# Mutating a minibinder against a bacterial CoA-binding protein

The target is a bacterial CoA-binding protein, or possibly one domain of it.

Target sequence: MTDITHDPAALRDLLASARVIAVVGHSDKPTRTSYQIARFLRLVGYTVYPVNPTVAQIDGAISYPSLAAVPEPIDIVDVFRRSEHLLGVVEDAIAAQAGAVWAQLGVADSAAAARAQAAEMPIVVNTCIKVAYNQLIG

Starting binder sequence: DEYDATGELYEFWFALLQKVERATTAREFRALIEEFSRLKEERRGDPIAANGIQFIINVAKIKLAAQ

In silico complex, binder last:
């Protein structure tokens, strides 16, 4: 089963082995949760690539227009998009050969989960990555 | 801001998570679970909102059980 949301060992293994995270929906506003979670991920040692086609830069760094534009292999695609967009992000993650998709709180879609299953793409849904990190790694 | 999922609802959940992160006693965790259960019931007509609150209730329950 590719939905590992309720598999603590699989979540721990993913978080412990990952190095590169693409944050889809990364805001350029410091008050937004996607910005704050991305900052946390950088502080604990991940390389974080913002993916947001609506902004060119975030804090002076490139914001990439797509997963395909990210210049290195992606271990986790961390999704801060509404659930109706999750299927498209899963398709893009599969095409980019990402290691897993991590859909944040409030983000889940049955068609996206089915697509991930068909591609054997690990997926986490409706889960805060910071909380999981602190519980399983911290 | 429509591109990121960080609307008012997401900020609401994050505030609840911060309350759980700051709590340190079983009494505090039980009180938060009761509060969040009430908030979830108030939102039962909005499954997206309710599911996020349930995730946070579960985090508080884990911390309570570790007391």
């Amino acid at each position: 089963m590719t939905d590992i949301t309720h598999d603590p060992a699989a979540l721990r293994d993913l978080l412990a082995s990952a190095r590169v995270i693409a944050v889809v929906g990364h805001s350029d506003k410091p008050t937004r949760t996607s910005y704050q979670i991305a900052r946390f991920l950088r502080l604990v040692g991940y390389t974080v690539y913002p993916v947001n086609p609506t902004v060119a830069q975030i804090d002076g760094a490139i914001s990439y227009p797509s997963l395909a534009a990210v210049p290195e292999p992606i271990d986790i695609v961390d999704v801060f998009r509404r659930s109706e967009h999750l299927l498209g992000v899963v398709e893009d993650a599969i095409a980019a050969q990402a290691g897993a998709v991590w859909a944040q709180l409030g983000v889940a879609d049955s068609a996206a989960a089915a697509r991930a299953q068909a591609a054997e793409m690990p997926i986490v849904v409706n889960t805060c990555i910071k909380v999981a990190y602190n519980q399983l790694i911290g | 801001d429509e591109y990121d999922a960080t609307g008012e609802l997401y900020e609401f959940w994050f505030a609840l998570l911060q309350k759980v992160e700051r709590a340190t006693t079983a009494r505090e965790f039980r009180a938060l679970i009761e509060e969040f259960s009430r908030l979830k019931e108030e939102r039962r007509g909005d499954p997206i909102a309710a599911n996020g609150i349930q995730f946070i209730i579960n985090v508080a329950k884990i911390k309570l059980a570790a007391q």

All structures here are computed, and every effect on binding is predicted from them rather than measured.

1. With Gly52Arg in the binder, is binding tightened or loosened? Prediction: loosened, by the look of it. Gly52, in the binder's third helix, only grazes target Asn126. With arginine there, the complex cannot be modelled reliably. A long, charged side chain may be hard to fit where there was none, and the starting sequence remains the working design.

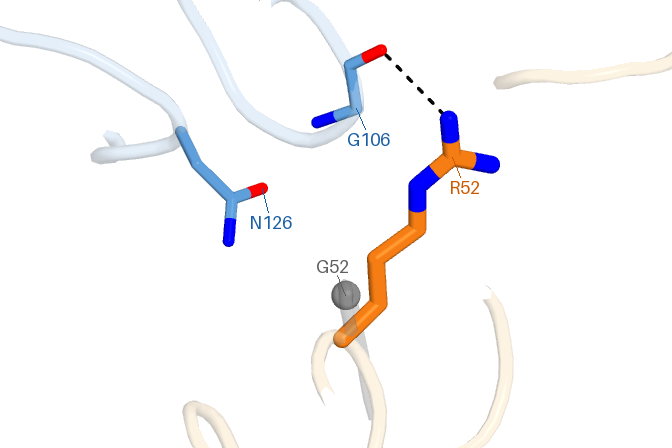
Gly52Arg beside target Gly106 and Asn126, with the old residue in gray, the new one in orange and the target's residues in blue. Here and below, any dashes link polar atoms that lie close in one sampled model; the text goes by what most predictions agree on, which may be fewer bonds.

2. Is Ala5Arg bad news for binding? Prediction: yes, it's bad news. Ala5, in the binder's opening loop, rests against target Phe80 and Arg81 and makes a backbone-to-backbone hydrogen bond with Phe80. The variant has no convincing placement on the target, perhaps because this spot suits a small residue, and it is dropped.

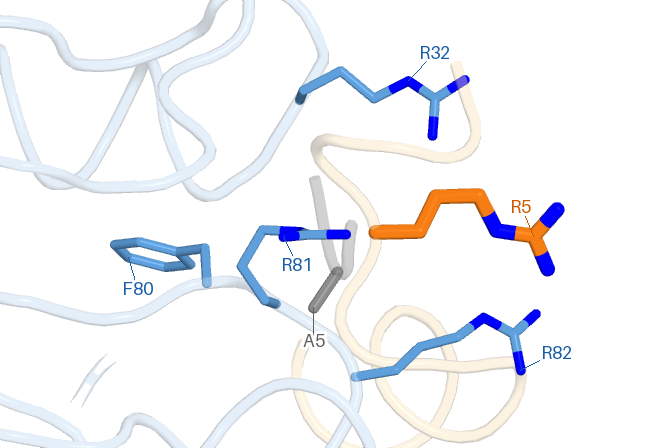
Ala5Arg with target Arg32, Phe80, Arg81 and Arg82.

3. What should we expect Tyr3Ala + Ala5Ile to do to binding, if anything? Prediction: probably weaken it. The pair removes a loop tyrosine that lies against target Gly25, Asn52, Pro53, Thr54 and Arg81, and adds bulk beside target Phe80. No trustworthy pose emerges, so neither mutation is kept, though the blame cannot be divided between them.

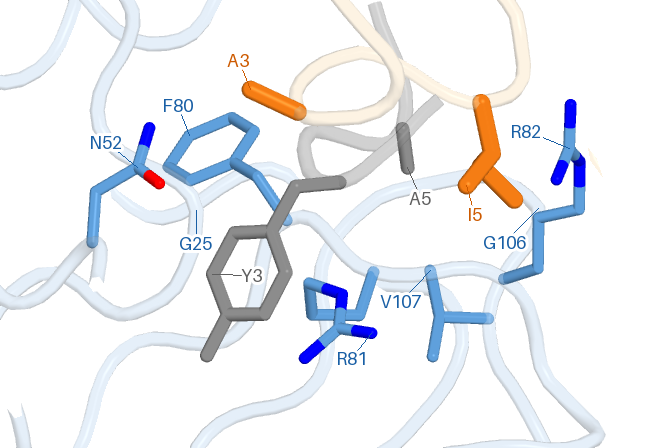
Tyr3Ala + Ala5Ile with target Gly25, Asn52, Phe80 and Arg81 among the residues drawn.

4. Does Ala5Pro tighten or loosen binding? Prediction: it appears to loosen it. Proline restricts the backbone and lacks an amide hydrogen, so it may disturb the way the binder's loop lies along target Phe80. The variant's position is too uncertain to check that idea, and alanine stays.

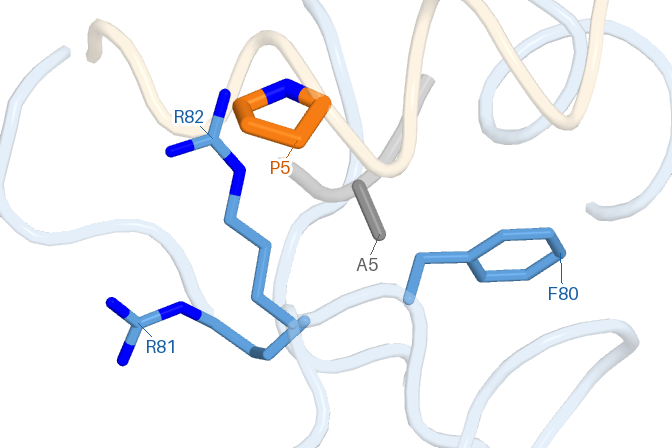
Ala5Pro, laid onto the earlier design's pose, with target Phe80, Arg81 and Arg82.

5. Would Phe55Asp be bad news for the binder's grip? Prediction: yes, it would. Phe55, in the third helix, covers a largely nonpolar patch formed by target Leu105, Thr127, Cys128 and Val131. With aspartate, the binder finds no dependable docking position. This design may have nothing to make up for the lost ring, so Phe55 is retained.

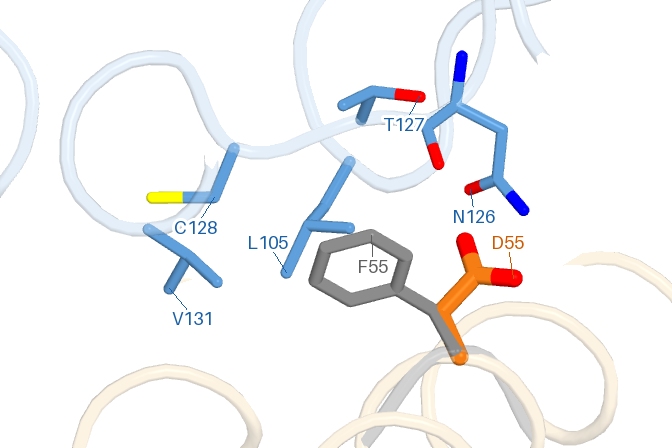
Phe55Asp, laid onto the earlier design's pose, with target Leu105, Asn126, Thr127, Cys128 and Val131.

6. What is Glu2Tyr + Tyr3Asp likely to do to binding strength? Prediction: probably nothing. The binder's Glu2 gives up a salt bridge to target Arg82, but the new Tyr2 inherits all the contacts of the old Tyr3. Asp3 settles against target Gly25 and Ser27, near the similarly charged Asp28. The loop seems to slide by one residue, and the working design is unchanged.

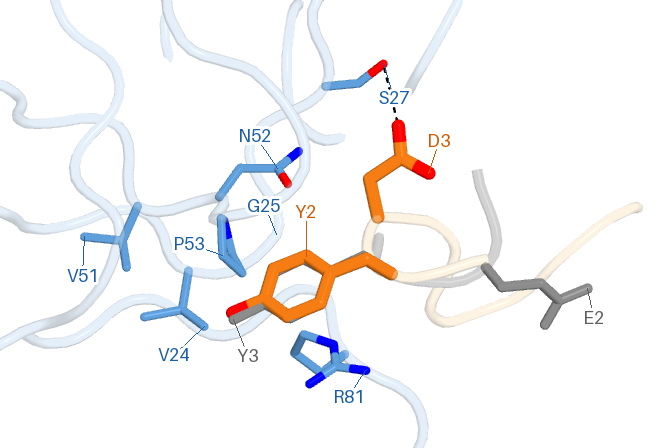
Glu2Tyr + Tyr3Asp with target residues including Gly25, Ser27, Asn52, Pro53 and Arg81.

7. With Thr6Tyr + Trp13Leu, is binding tightened or loosened? Prediction: tightened, and by a lot. In the loop, Tyr6 keeps threonine's contact with target Thr33 but gives up its hydrogen bonds to Arg32. In the first helix, Leu13 touches target Leu105, where tryptophan also reached Gly106. Binder Asp4 gains a hydrogen bond to target Asn52 while nearing Asp28, binder Ile48 meets target Ala108, and binder Ala5 loses its backbone bond to target Phe80. The binder seems to reseat itself, though neither mutation can be credited alone. Both enter the working design.

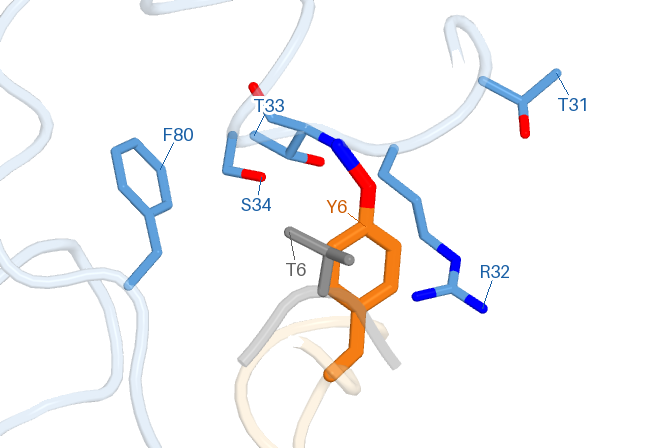
Thr6Tyr with target Thr31, Arg32, Thr33, Ser34 and Phe80.

8. Is Glu2Asp + Ile48Thr bad news for binding? Prediction: yes, very bad news. Glu2 only brushes target Arg82, and Asp2 has no lasting partner. Ile48, in the third helix, sits against target Gly106 and Ala108 and makes a backbone hydrogen bond to Asn126. The smaller, more polar threonine keeps only the Gly106 contact, and the pair is rejected.

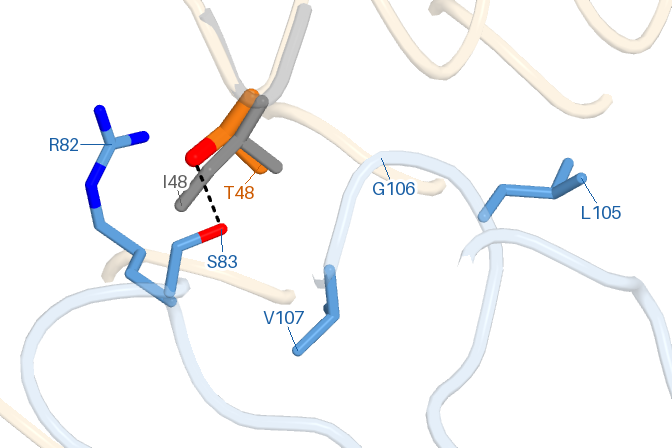
Ile48Thr, with the old binder laid onto the new pose, near target Leu105, Gly106 and Val107.

9. What would Glu2Asp alone do to binding, if anything? Prediction: probably nothing. Asp2 merely skims target Arg32 and Arg82, so one marginal contact replaces another, and the mutation is not adopted. This points to Ile48Thr, alone or in combination, as the source of the previous variant's large loss.

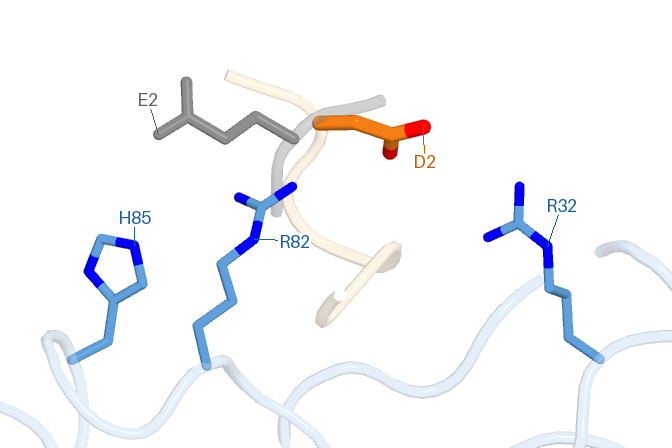
Glu2Asp with target Arg32, Arg82 and His85.

10. Does Tyr10Ser make binding tighter or looser? Prediction: tighter, by the look of it. In the working design, this first-helix tyrosine leans only on target Thr33. Serine instead forms a hydrogen bond to the backbone of target Leu105. The binder's Tyr6 also reaches target Gln104, its Glu11 hydrogen-bonds to target Thr33, and its Glu21 forms a salt bridge with target Lys130. Removing one ring may give the nearby Tyr6 room to settle. Ser10 is carried forward.

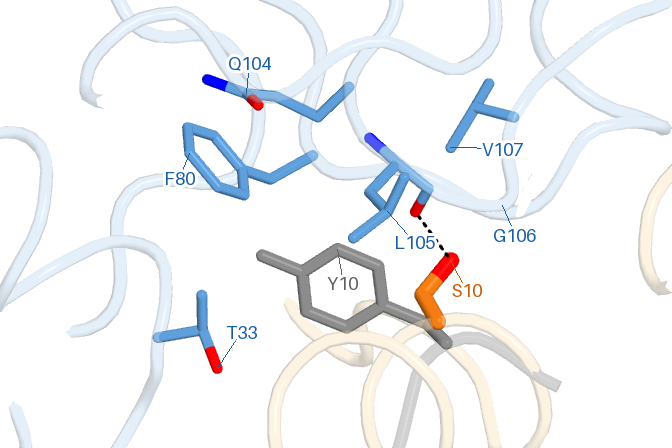
Tyr10Ser with target Thr33, Phe80 and Gln104 through Val107.

11. Would Leu13Lys + Leu17Phe be bad news for the binder? Prediction: yes, binding weakens sharply. Both leucines lie in the first helix, Leu13 against target Leu105 and Leu17 against target Cys128 and Val131. The variant yields no credible complex. A charge on a nonpolar surface, an oversized ring or both could be responsible, and the leucines stay.

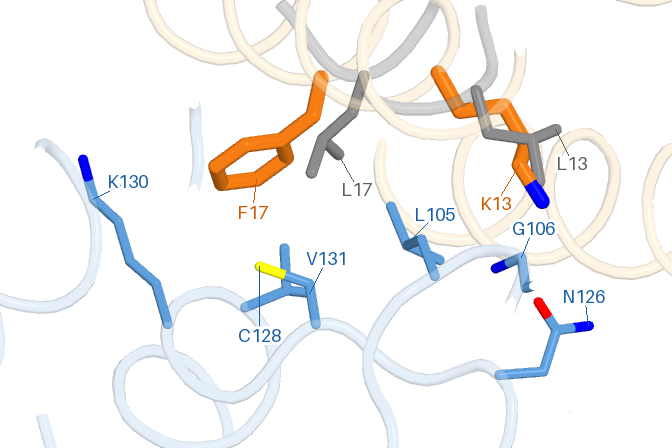
Leu13Lys + Leu17Phe with target residues including Leu105, Cys128, Lys130 and Val131.

12. With Ser10 in place, what should Glu2Asp do to binding? Prediction: probably nothing. Glu2 now has a salt bridge to target Arg82, whereas the shorter aspartate hardly reaches Arg81 or Arg82. That bridge apparently contributes little, as is common for charge pairs exposed to water. The working design keeps Glu2.

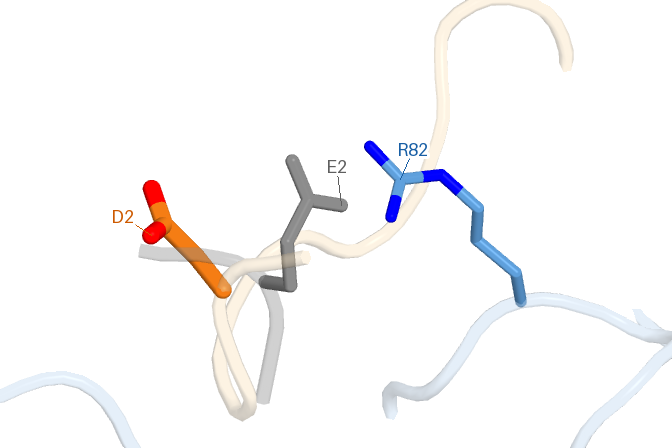
Glu2Asp beside target Arg82.

13. With Phe14Tyr + Phe55Gln, is binding tightened or loosened? Prediction: seemingly neither. Phe14, in the first helix, touches target Thr33 and Ile37. Tyrosine leaves Ile37 but adds target Phe80, Gln104, Leu105 and Cys128, with hydrogen bonds to Gln104 and the Leu105 backbone, two contacts that binder Tyr6 loses. Gln55 swaps most of the old ring's packing for hydrogen bonds to the backbone of target Asn126 and Cys128. Gains and losses appear to cancel, and neither mutation is kept.

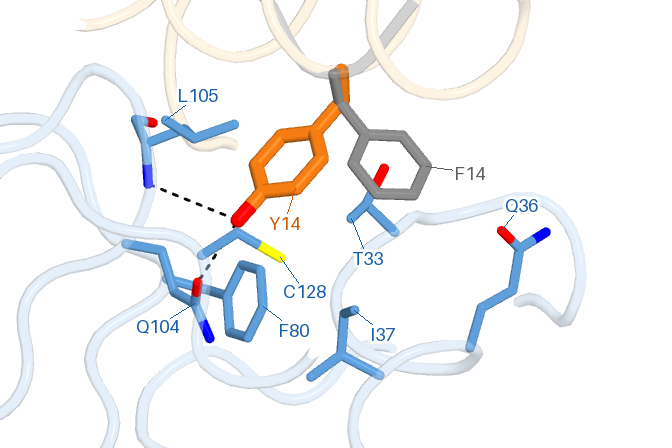
Phe14Tyr with target residues including Thr33, Ile37, Phe80, Gln104 and Leu105.

14. Is Tyr3Asp on its own bad news for binding? Prediction: no, neither good nor bad. The loop loses tyrosine's broad contact with the target around Gly25, Pro53 and Arg81. Aspartate instead forms salt bridges with target Lys29 and Arg32, despite the negative Asp28 nearby. The loop may have a second, comparably good arrangement, but Tyr3 remains in the working design.

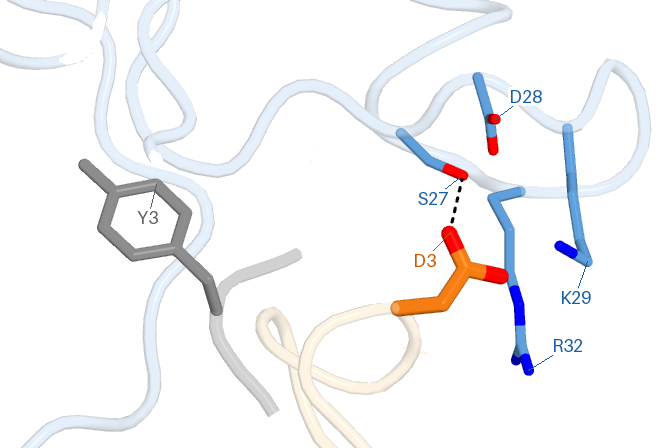
Tyr3Asp, with the old binder laid onto the new pose, near target Ser27, Asp28, Lys29 and Arg32.

15. What would you expect Ile48Val to do to binding strength? Prediction: probably nothing. Valine preserves the contacts with target Gly106 and Ala108 and the backbone hydrogen bond to Asn126. Valine and threonine are close in shape, so the contrast with variant 8 suggests that nonpolar character matters more here than length. Ile48 stays.

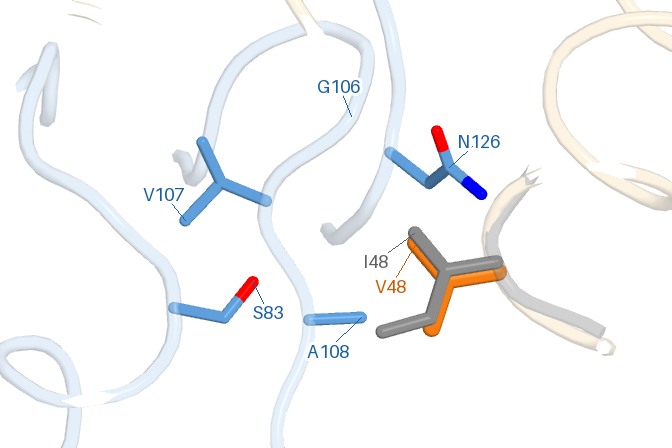
Ile48Val with target Ser83, Gly106, Val107, Ala108 and Asn126.

16. Does Glu2Trp + Gly7Asp tighten or loosen binding? Prediction: it seems to loosen it. Position 2 trades its salt bridge with target Arg82 for contact with Arg81, while Asp7 presses against Arg82, which the loop's glycine only grazed. Binder Asp4 and Tyr6 lose their hydrogen bonds to target Asn52 and Leu105, respectively. Either mutation might be pulling the loop out of place, and both are discarded.

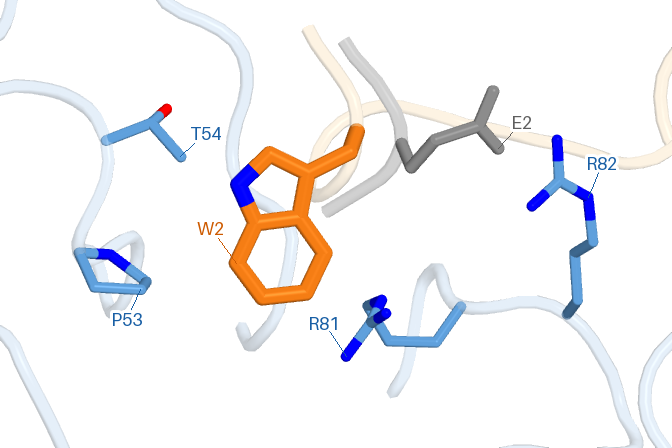
Glu2Trp with target Pro53, Thr54, Arg81 and Arg82.

17. Would Phe14Trp be bad news for binding? Prediction: no, nor is it good news. Tryptophan lies against target Thr33 and Ile37 just as phenylalanine does. The larger ring fits but finds no new partner, and it is not carried forward.

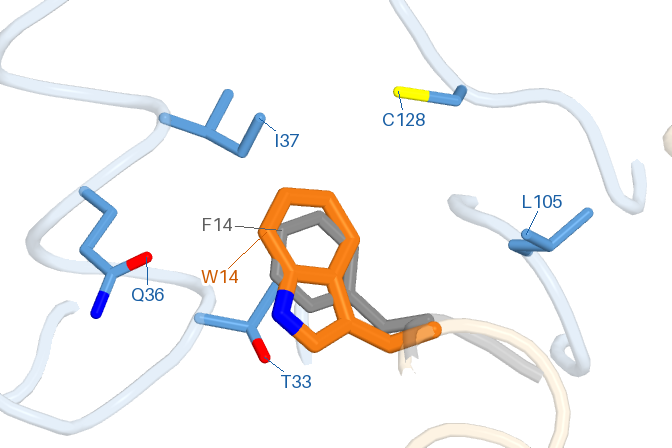
Phe14Trp with target Thr33, Gln36, Ile37, Leu105 and Cys128.

18. What is Phe14Trp + Phe55Asp likely to do to binding? Prediction: probably nothing. Asp55 abandons the nonpolar patch and just brushes target Asn126, while Trp14 spreads across target Thr33, Phe80, Gln104, Leu105 and Cys128. Tryptophan may be covering for the missing ring, although the mutations adopted since variant 5 could also explain why Phe55Asp is now tolerated. The working design stands.

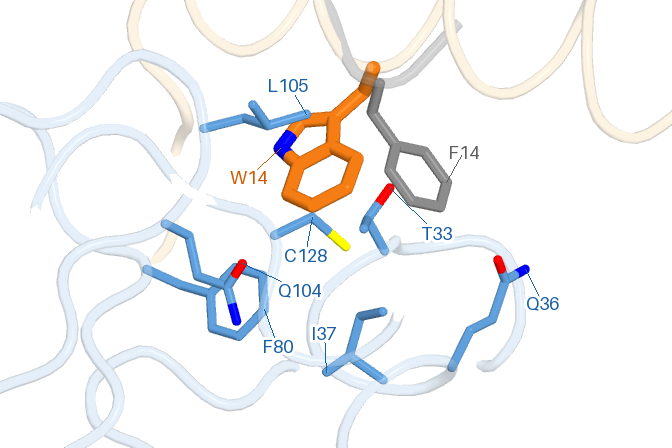
Phe14Trp in the double variant, with target residues including Thr33, Phe80, Gln104, Leu105 and Cys128.

The best design overall carries Thr6Tyr + Tyr10Ser + Trp13Leu. Its interface is modelled with confidence, and it is predicted to bind far better than the starting sequence.

Final binder sequence: DEYDAYGELSEFLFALLQKVERATTAREFRALIEEFSRLKEERRGDPIAANGIQFIINVAKIKLAAQ

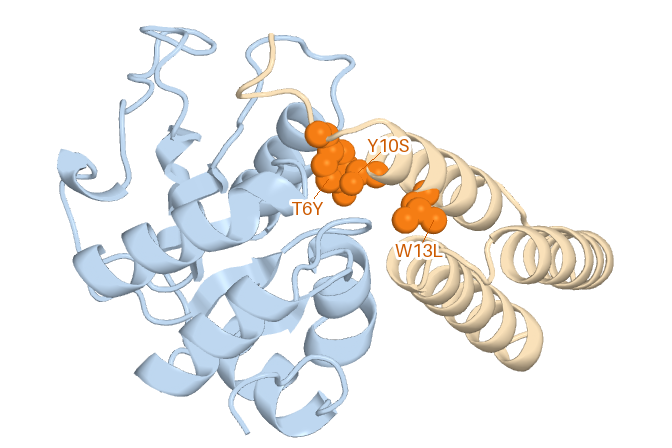
The final complex, with the target in pale blue, the binder in pale orange and the side chains from Thr6Tyr + Tyr10Ser + Trp13Leu as orange spheres.

What does this target want from a binder? The predictions favor nonpolar cover for its Leu105, Cys128 and Val131, supplied by binder Leu13, Leu17, Phe55 and Ile56. They also favor isoleucine or valine at binder position 48, against target Gly106 and Ala108. The gains come with tyrosine at position 6, introduced together with leucine at 13, and then a small serine at 10. In the final model, both Tyr6 and Ser10 hydrogen-bond to the backbone of target Leu105.

Binder position 14 accepts each aromatic ring tried, and a polar residue at 55 is tolerated in the variants where that ring reaches target Leu105 and Cys128. The tip of the opening loop is forgiving, with position 2 taking glutamate or aspartate and position 3 either packing as tyrosine or forming salt bridges as aspartate.

On the evidence of the starting design, the predictions argue against arginine at binder position 52, arginine or proline at 5, Tyr3Ala + Ala5Ile, and Phe55Asp by itself. They also disfavor Leu13Lys + Leu17Phe, Glu2Trp + Gly7Asp and, most likely, threonine at 48.